Student: The target is a ribosomal protein eL8/eL30/eS12/Gadd45 domain-containing protein from Eubacteriales.

Target sequence: MDVDRTENKNRVVGLREVLASLKEDKISKIYLAKDSDAAYKERVLTAALEKNVQVEVGGTSAEFAEKCGLAHNRASVVGVLKH

Starting nanobody: QVQLVESGGGVVQPGRSLRLSCAASGSTSNIVKVGWYRQAPGKQRELVASITLVFNYINYADSVKGRFTISRDNSKNTMYLQMNSLKPEDTAVYYCYAWVSSTPGGTLRNLELYWGQGTQVTVSS

The two are predicted to dock like this:
Amino acid sequence: MDVDRTENKNRVVGLREVLASLKEDKISKIYLAKDSDAAYKERVLTAALEKNVQVEVGGTSAEFAEKCGLAHNRASVVGVLKH
Amino acid sequence: QVQLVESGGGVVQPGRSLRLSCAASGSTSNIVKVGWYRQAPGKQRELVASITLVFNYINYADSVKGRFTISRDNSKNTMYLQMNSLKPEDTAVYYCYAWVSSTPGGTLRNLELYWGQGTQVTVSS
Repeated sequence: MDVDRTENKNRVVGLREVLASLKEDKISKIYLAKDSDAAYKERVLTAALEKNVQVEVGGTSAEFAEKCGLAHNRASVVGVLKH
Repeated sequence: QVQLVESGGGVVQPGRSLRLSCAASGSTSNIVKVGWYRQAPGKQRELVASITLVFNYINYADSVKGRFTISRDNSKNTMYLQMNSLKPEDTAVYYCYAWVSSTPGGTLRNLELYWGQGTQVTVSS
């Protein structure tokens, strides 16, 4: 899973931040944890498809939280920011 | 490389039914989401129904819930839209579409959008 290749300054974490950044056309790619529920995943996929943004589904929310340095938080979605 | 071919459109009276088909060919094993959009003259294209295959999630527009049913026959790579209780407001060109991943299974990379040619549905007395 490639989420750990994204530096902190080049990403946003969590549903709210990812959806907001998608609306502003700031996202180039999305990582989505496979253990999130179907409706959550559908919200992310639908928003990404409307903006023609790639989605990679894999890993777990716990793994995302660990790799993003988010103690005590869950991270089911990560967005890679455009340069 | 996916090609989509719609069929089943036509002219019908209000209250009648039509069944649209969308046959997919090519690299169909990587299809992650399929569905139908429609566009009436002077209006923007709107979602009618979709199946997100990788999540087993079906969605319908509020205007068609209870009247339309989307389904898929995996053995024939064909998607269907059963349209019952048709209304004049359903008059539109109906397009099937597919989002296709470069990677099979649950990993959705390099998603590409493919559209069919459209099929006309006209509901009038």

Tutor: All the structures and outcomes here are computed predictions, and none has been tested experimentally.

Student: Numbering sequentially along each chain, the first trial changes the binder's tyrosine 57 to lysine and leucine 108 to methionine. What happens?

Tutor: Predicted binding is weaker. Tyr57, in CDR2, lies against Ala38, Ala39 and Glu42 on a target helix, while Leu108, in CDR3, only grazes the target's Leu45, Val55 and Val57. The variant has no reliable pose. Lysine may cover the alanines less well than a flat ring, but either mutation could be responsible.

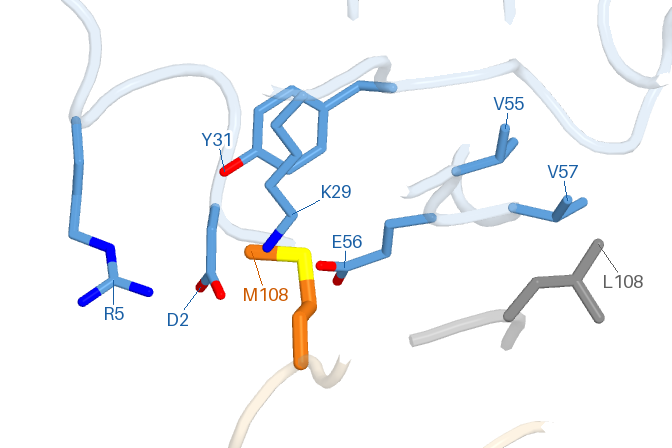
Leucine 108 to methionine, overlaid on the earlier pose near the target's Val55, Glu56 and Val57, with the old side chain gray, the new one orange and target residues blue. Only one of the repeated predictions is pictured each time, with dashes for its possible hydrogen bonds; the text follows the consensus of the predictions, so the two can differ.

Student: What about phenylalanine 55 to histidine?

Tutor: It is expected to hurt. Phe55, in CDR2, nestles against the target's Lys41, Glu42, Leu45 and Val57, and with histidine the binder cannot be placed confidently. A smaller, more polar ring probably suits the leucine and valine poorly.

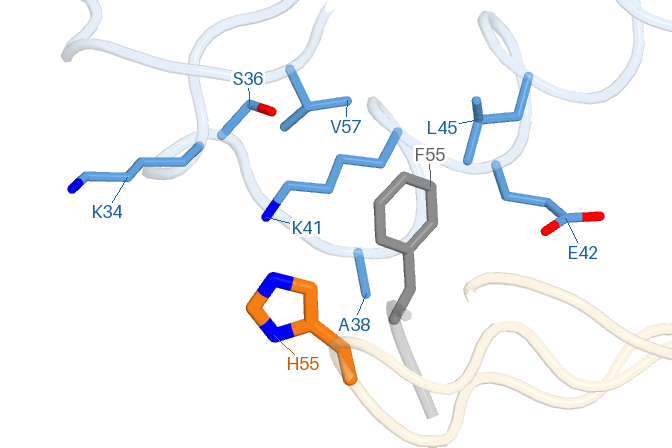
Phenylalanine 55 to histidine, beside the target's Lys41, Glu42, Leu45 and Val57.

Student: And lysine 33 to tryptophan with phenylalanine 55 to tryptophan?

Tutor: This variant is predicted to bind more weakly. Lys33, in CDR1, forms a salt bridge with the target's Glu42, which uncharged tryptophan cannot do. The larger ring might also crowd Phe55's site, though without a dependable pose both explanations are inferences.

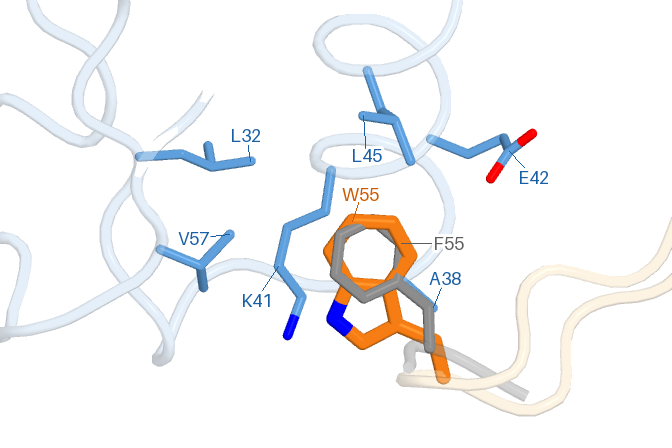
Phenylalanine 55 to tryptophan, overlaid on the earlier pose near the target's Lys41, Leu45 and Val57.

Student: How does tyrosine 57 to asparagine fare?

Tutor: It is predicted to be harmful, and no clear pose emerges. In this design, the short amide seems unable to replace the ring's broad contact with the target's Ala38, Ala39 and Glu42.

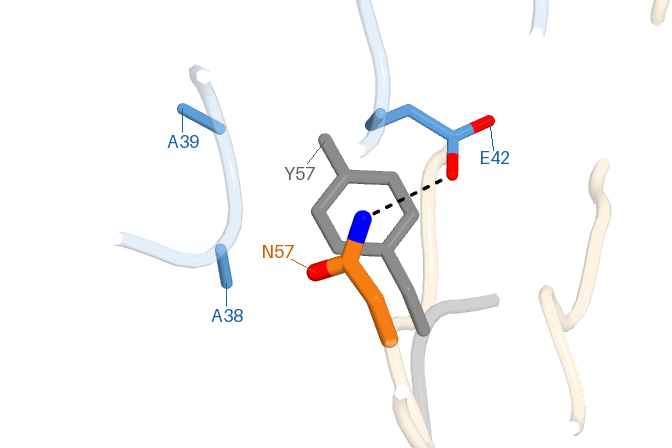
Tyrosine 57 to asparagine, with the target's Ala38, Ala39 and Glu42.

Student: What does threonine 52 to histidine do?

Tutor: It is predicted to be harmless, with little change either way. Thr52, in CDR2, hydrogen-bonds to the target's Glu42. Histidine keeps that bond and also leans on the target's Leu45, but the binder adopts a different pose. With no clear gain, the starting sequence remains the working design.

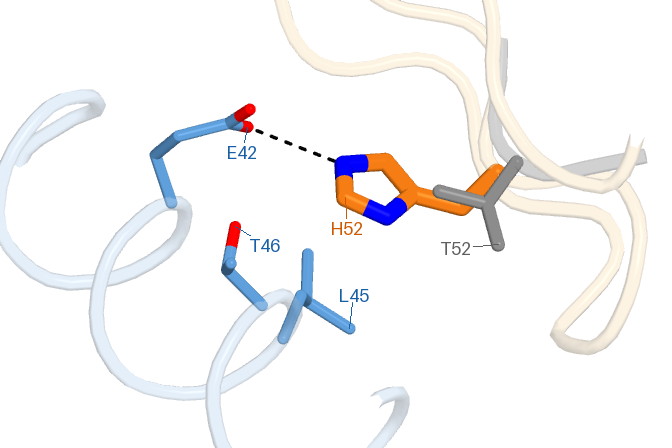
Threonine 52 to histidine near the target's Glu42, Leu45 and Thr46, with the old binder overlaid on the new pose.

Student: Suppose we change lysine 33 to arginine and tyrosine 57 to arginine?

Tutor: Predicted binding is weaker, and the pose is uncertain. Arginine keeps the charge that Lys33 offers the target's Glu42, so losing Tyr57's ring against the helix is a plausible cause, although this trial cannot separate them.

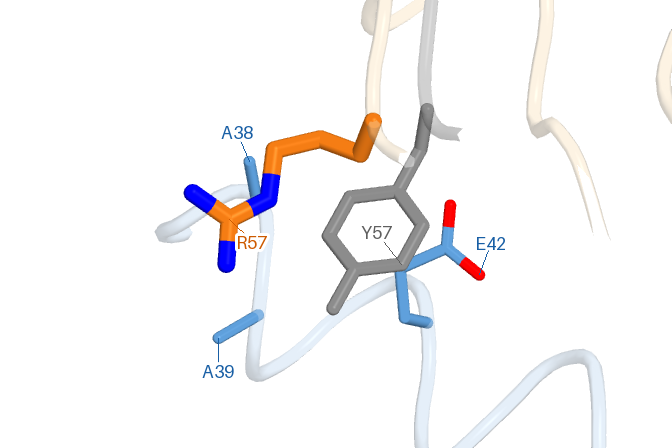
Tyrosine 57 to arginine, facing the target's Ala38, Ala39 and Glu42.

Student: How about threonine 52 to alanine with tyrosine 57 to phenylalanine?

Tutor: The pair is expected to hurt, and leaves no trustworthy pose. Each mutation removes a hydroxyl. Alanine cannot make Thr52's hydrogen bond to the target's Glu42, and keeping a ring at binder position 57 is not enough here.

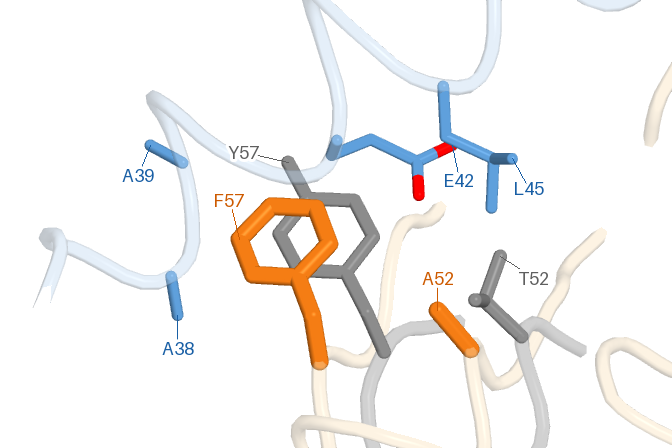
Threonine 52 to alanine and tyrosine 57 to phenylalanine, near the target's Ala38, Ala39, Glu42 and Leu45.

Student: And phenylalanine 55 to glutamine with tyrosine 57 to tryptophan?

Tutor: That binder is predicted to bind more weakly. It has no convincing placement. Glutamine would bring a polar group to the target's Leu45 and Val57, and tryptophan would add bulk over its Ala38 and Ala39; either might spoil the fit.

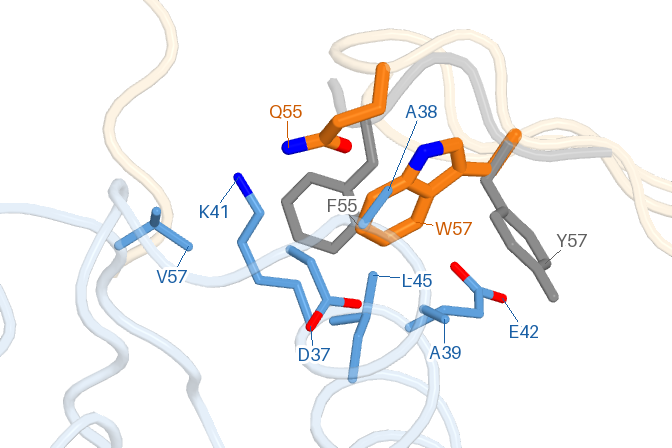
Phenylalanine 55 to glutamine and tyrosine 57 to tryptophan, overlaid on the earlier pose near the target's Ala38, Glu42 and Leu45.

Student: What happens with tyrosine 57 to histidine?

Tutor: It is predicted to be harmful. The pose is again unresolved, which suggests that a smaller, polar ring does not reproduce tyrosine's fit against the target's Ala38, Ala39 and Glu42.

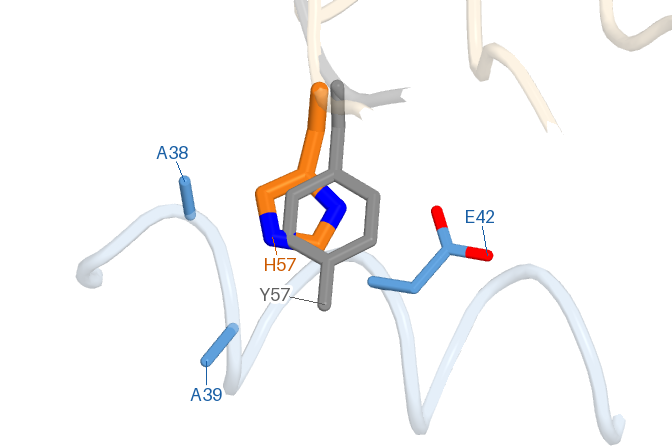
Tyrosine 57 to histidine, alongside the target's Ala38, Ala39 and Glu42.

Student: What about threonine 52 to arginine with leucine 108 to phenylalanine?

Tutor: Predicted binding is weaker, with no reliable pose. Arginine could in principle pair with the target's Glu42, but it is much longer than the threonine bonded there. Phenylalanine adds bulk where Leu108 only brushes the target. Their effects cannot be untangled.

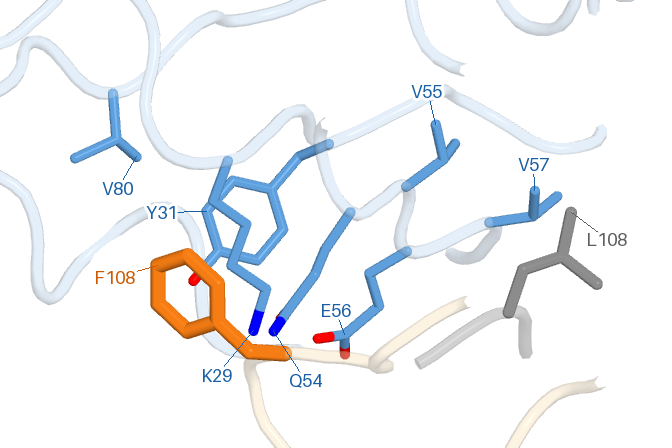
Leucine 108 to phenylalanine, overlaid on the earlier pose near the target's Val55, Glu56 and Val57.

Student: And lysine 33 to arginine with leucine 111 to phenylalanine?

Tutor: This variant is predicted to bind much more tightly, and becomes the working design. Arg33 keeps the salt bridge to the target's Glu42 and also rests against and hydrogen-bonds to its Thr46, as arginine's broad, donor-rich tip allows. In CDR3, Leu111 touched the target's Leu49; Phe111 extends that contact to Asn52, in a target loop, with a backbone hydrogen bond there too. The binder's Val32 now meets the target's Leu45, and its Thr107 hydrogen-bonds to the target's Glu56. This trial alone cannot divide the credit.

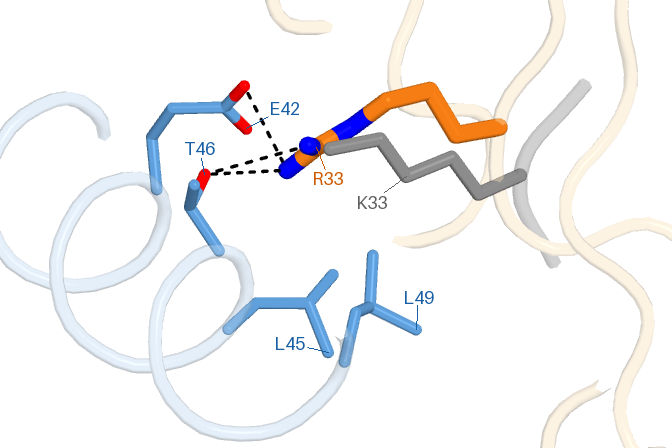
Lysine 33 to arginine, with the target's Glu42, Leu45, Thr46 and Leu49.

Student: From there, how do tryptophan 99 to aspartate and leucine 108 to lysine fare?

Tutor: They are expected to hurt badly. In the working design, CDR3's Trp99 covers the target's Leu49, and Leu108 makes a backbone-to-backbone hydrogen bond with Val55 on a target strand. The variant has no credible pose. Putting charges beside these nonpolar target residues is probably costly.

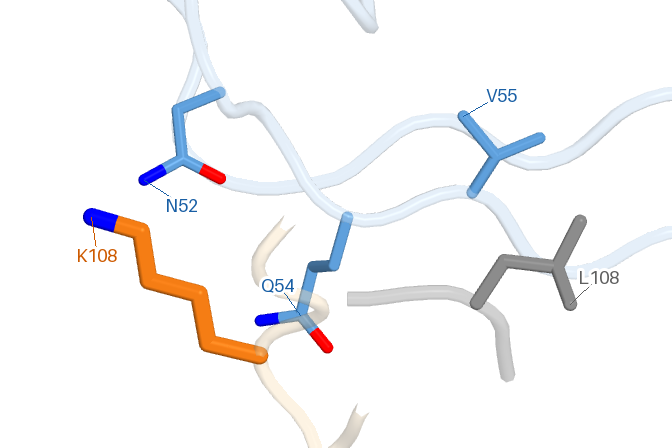
Leucine 108 to lysine, overlaid on the earlier pose near the target's Asn52, Gln54 and Val55.

Student: What about valine 32 to leucine with threonine 52 to isoleucine?

Tutor: Predicted binding is far weaker, and the binder cannot be placed with confidence. Isoleucine lacks the hydroxyl that Thr52 offers the target's Glu42. Leucine also reshapes the CDR1 contact with the target's Leu45, so both are suspects.

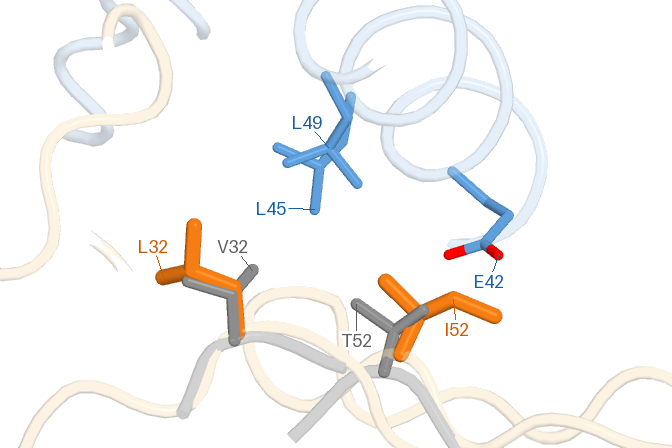
Valine 32 to leucine and threonine 52 to isoleucine, overlaid on the earlier pose near the target's Glu42, Leu45 and Leu49.

Student: And tyrosine 57 to asparagine with glycine 106 to arginine?

Tutor: Predicted binding is about the same, so the working design stays. Asn57 gives up the target's Ala38 and Ala39 but touches and hydrogen-bonds to its Glu42. In CDR3, Gly106 only skimmed the target strand, whereas Arg106 lies against its Val57 and pairs with that backbone. The binder's Thr52 gains packing on Glu42, while Arg33 loses packing on the target's Thr46 and Thr107 loses the target's Gln54 and Glu56. Asparagine was unfavorable in the starting design, so its effect apparently depends on the other residues present.

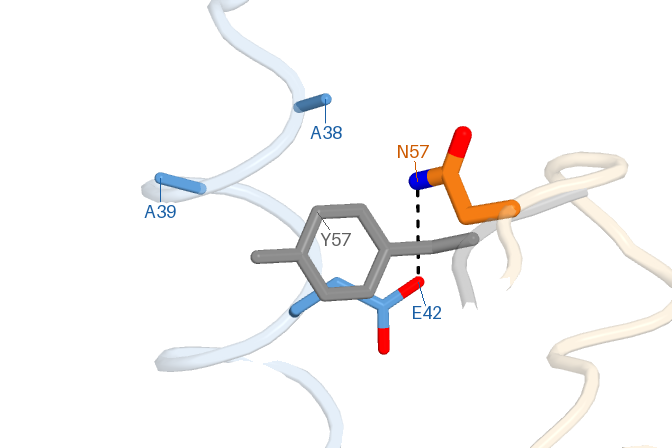
Tyrosine 57 to asparagine, shown with the target's Ala38, Ala39 and Glu42.

Student: What does valine 32 to isoleucine do?

Tutor: It is predicted to be helpful, and joins the working design. Val32 sat against the target's Leu45, while Ile32 only grazes its Leu49. The binder's Thr107 trades its hydrogen bond to the target's Glu56 for packing. These contacts do not explain the gain; perhaps the larger side chain steadies the binder's loops.

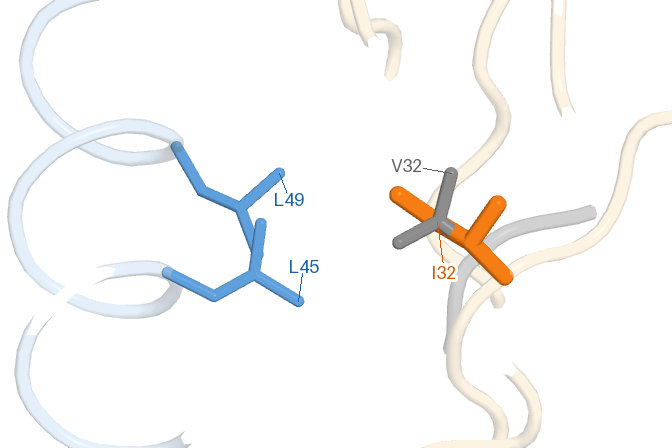
Valine 32 to isoleucine, near the target's Leu45 and Leu49.

Student: How about isoleucine 32 to alanine with phenylalanine 55 to isoleucine?

Tutor: The variant is predicted to bind much more weakly. Ala32 makes no consistent contact, and Ile55 keeps the target's Lys41, Glu42 and Leu45 but misses its Val57. Although the binder's Gly106 gains a backbone bond to that valine, Thr107 leaves the target's Gln54 and Glu56, and Phe111 loses a contact it has in the working design, with the target's Ala48. Both side chains shrink, and either could loosen the fit.

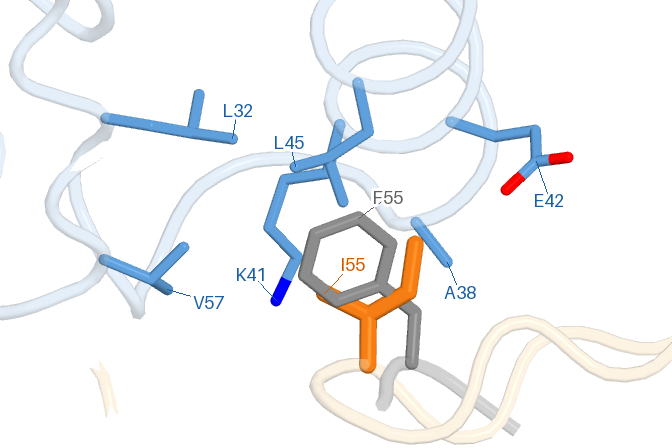
Phenylalanine 55 to isoleucine, among the target's Lys41, Glu42, Leu45 and Val57.

Student: And phenylalanine 111 to leucine?

Tutor: It is expected to hurt greatly. Phe111 spans the target's Ala48, Leu49 and Asn52, with a backbone hydrogen bond to Asn52, whereas leucine touches only Leu49. The binder's Thr107 also loses the target's Gln54 and Glu56. This reversal isolates position 111, and suggests that its ring helps hold CDR3 in place.

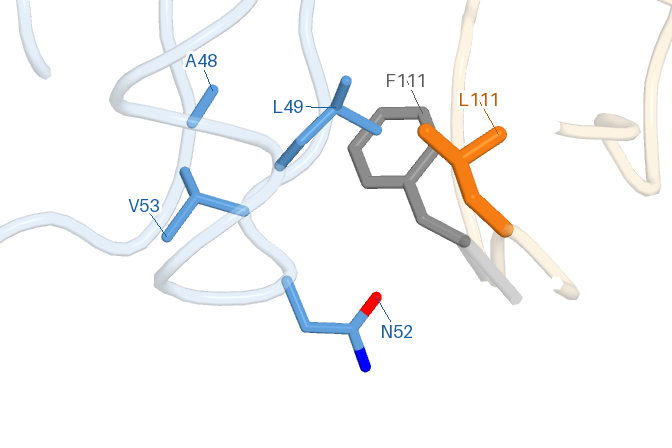
Phenylalanine 111 to leucine, beside the target's Ala48, Leu49, Asn52 and Val53.

Student: What happens with leucine 108 to phenylalanine alone?

Tutor: Predicted binding is weaker. Phe108 keeps the backbone bond to the target's Val55 and adds contact with its Val57, to which the binder's Gly106 also bonds. However, Thr107 loses the target's Gln54 and Glu56, and Phe111 loses the target's Ala48. The ring seems to gain its contact by shifting the loop.

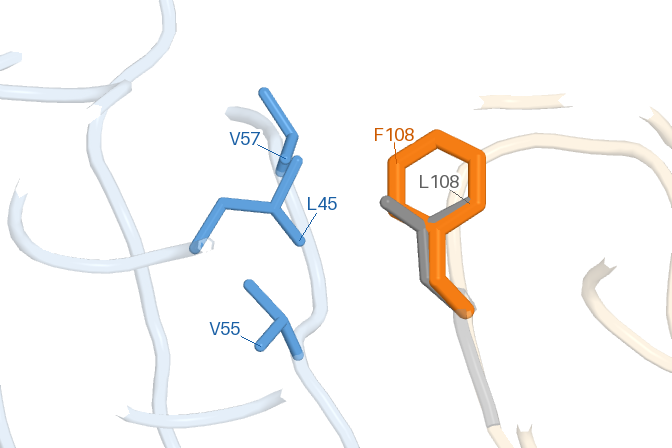
Leucine 108 to phenylalanine, with the target's Leu45, Val55 and Val57.

Student: And leucine 108 to lysine alone?

Tutor: It is predicted to be very harmful. Lys108 has no lasting target contact, so the backbone bond to the target's Val55 disappears. The binder's Thr107 and Arg109 lose their contacts with the target's Gln54, and Thr107 also leaves its Glu56, although Ile32 now settles against the target's Leu49. A charge beside this nonpolar patch probably draws CDR3 away from the strand.

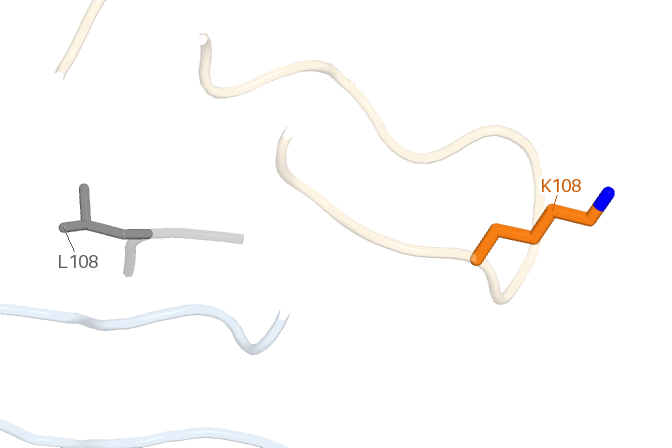
Leucine 108 to lysine, with the old binder overlaid on the new pose and no target residue near enough to draw.

Student: Which design is best overall?

Tutor: The one carrying valine 32 to isoleucine, lysine 33 to arginine and leucine 111 to phenylalanine. It is predicted to bind much more tightly than the start, with a confidently modelled interface.

Final sequence: QVQLVESGGGVVQPGRSLRLSCAASGSTSNIIRVGWYRQAPGKQRELVASITLVFNYINYADSVKGRFTISRDNSKNTMYLQMNSLKPEDTAVYYCYAWVSSTPGGTLRNFELYWGQGTQVTVSS

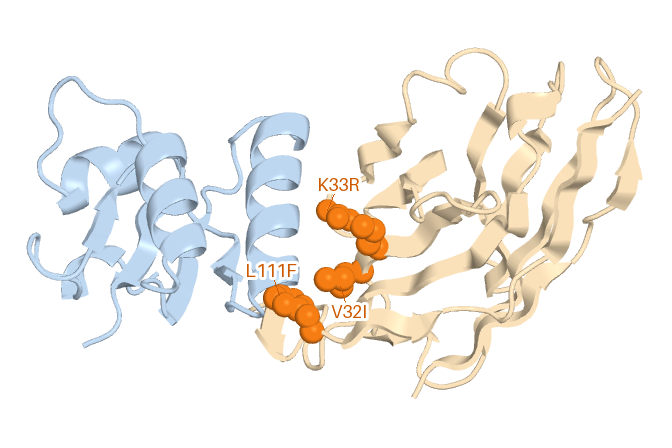
The whole final complex, with the target pale blue, the binder pale orange and side chains that differ from the start as orange spheres.

Student: So what does this target want from a binder?

Tutor: The predictions favor polar partners for the target's Glu42, surrounded by aromatic packing along the helix. The binder's Arg33 supplies a positive charge and also reaches the target's Thr46, while position 52 supplies a hydrogen bond from threonine, or from histidine in a different pose. The binder's Phe55 covers the target's Leu45 and Val57, and Tyr57 covers its Ala38 and Ala39, though asparagine can stand in within one combination. Isoleucine is favored over valine at binder position 32.

In CDR3, the predictions favor Trp99 and especially Phe111 around the target's Leu49. They also favor leucine at 108, whose backbone pairs with the target's Val55 while neighboring Thr107 and Arg109 rest on its Gln54. They argue against removing the hydrogen-bond donor at binder position 52, shrinking or adding polarity to Phe55, returning to leucine at 111, and placing lysine or a bulky ring at 108.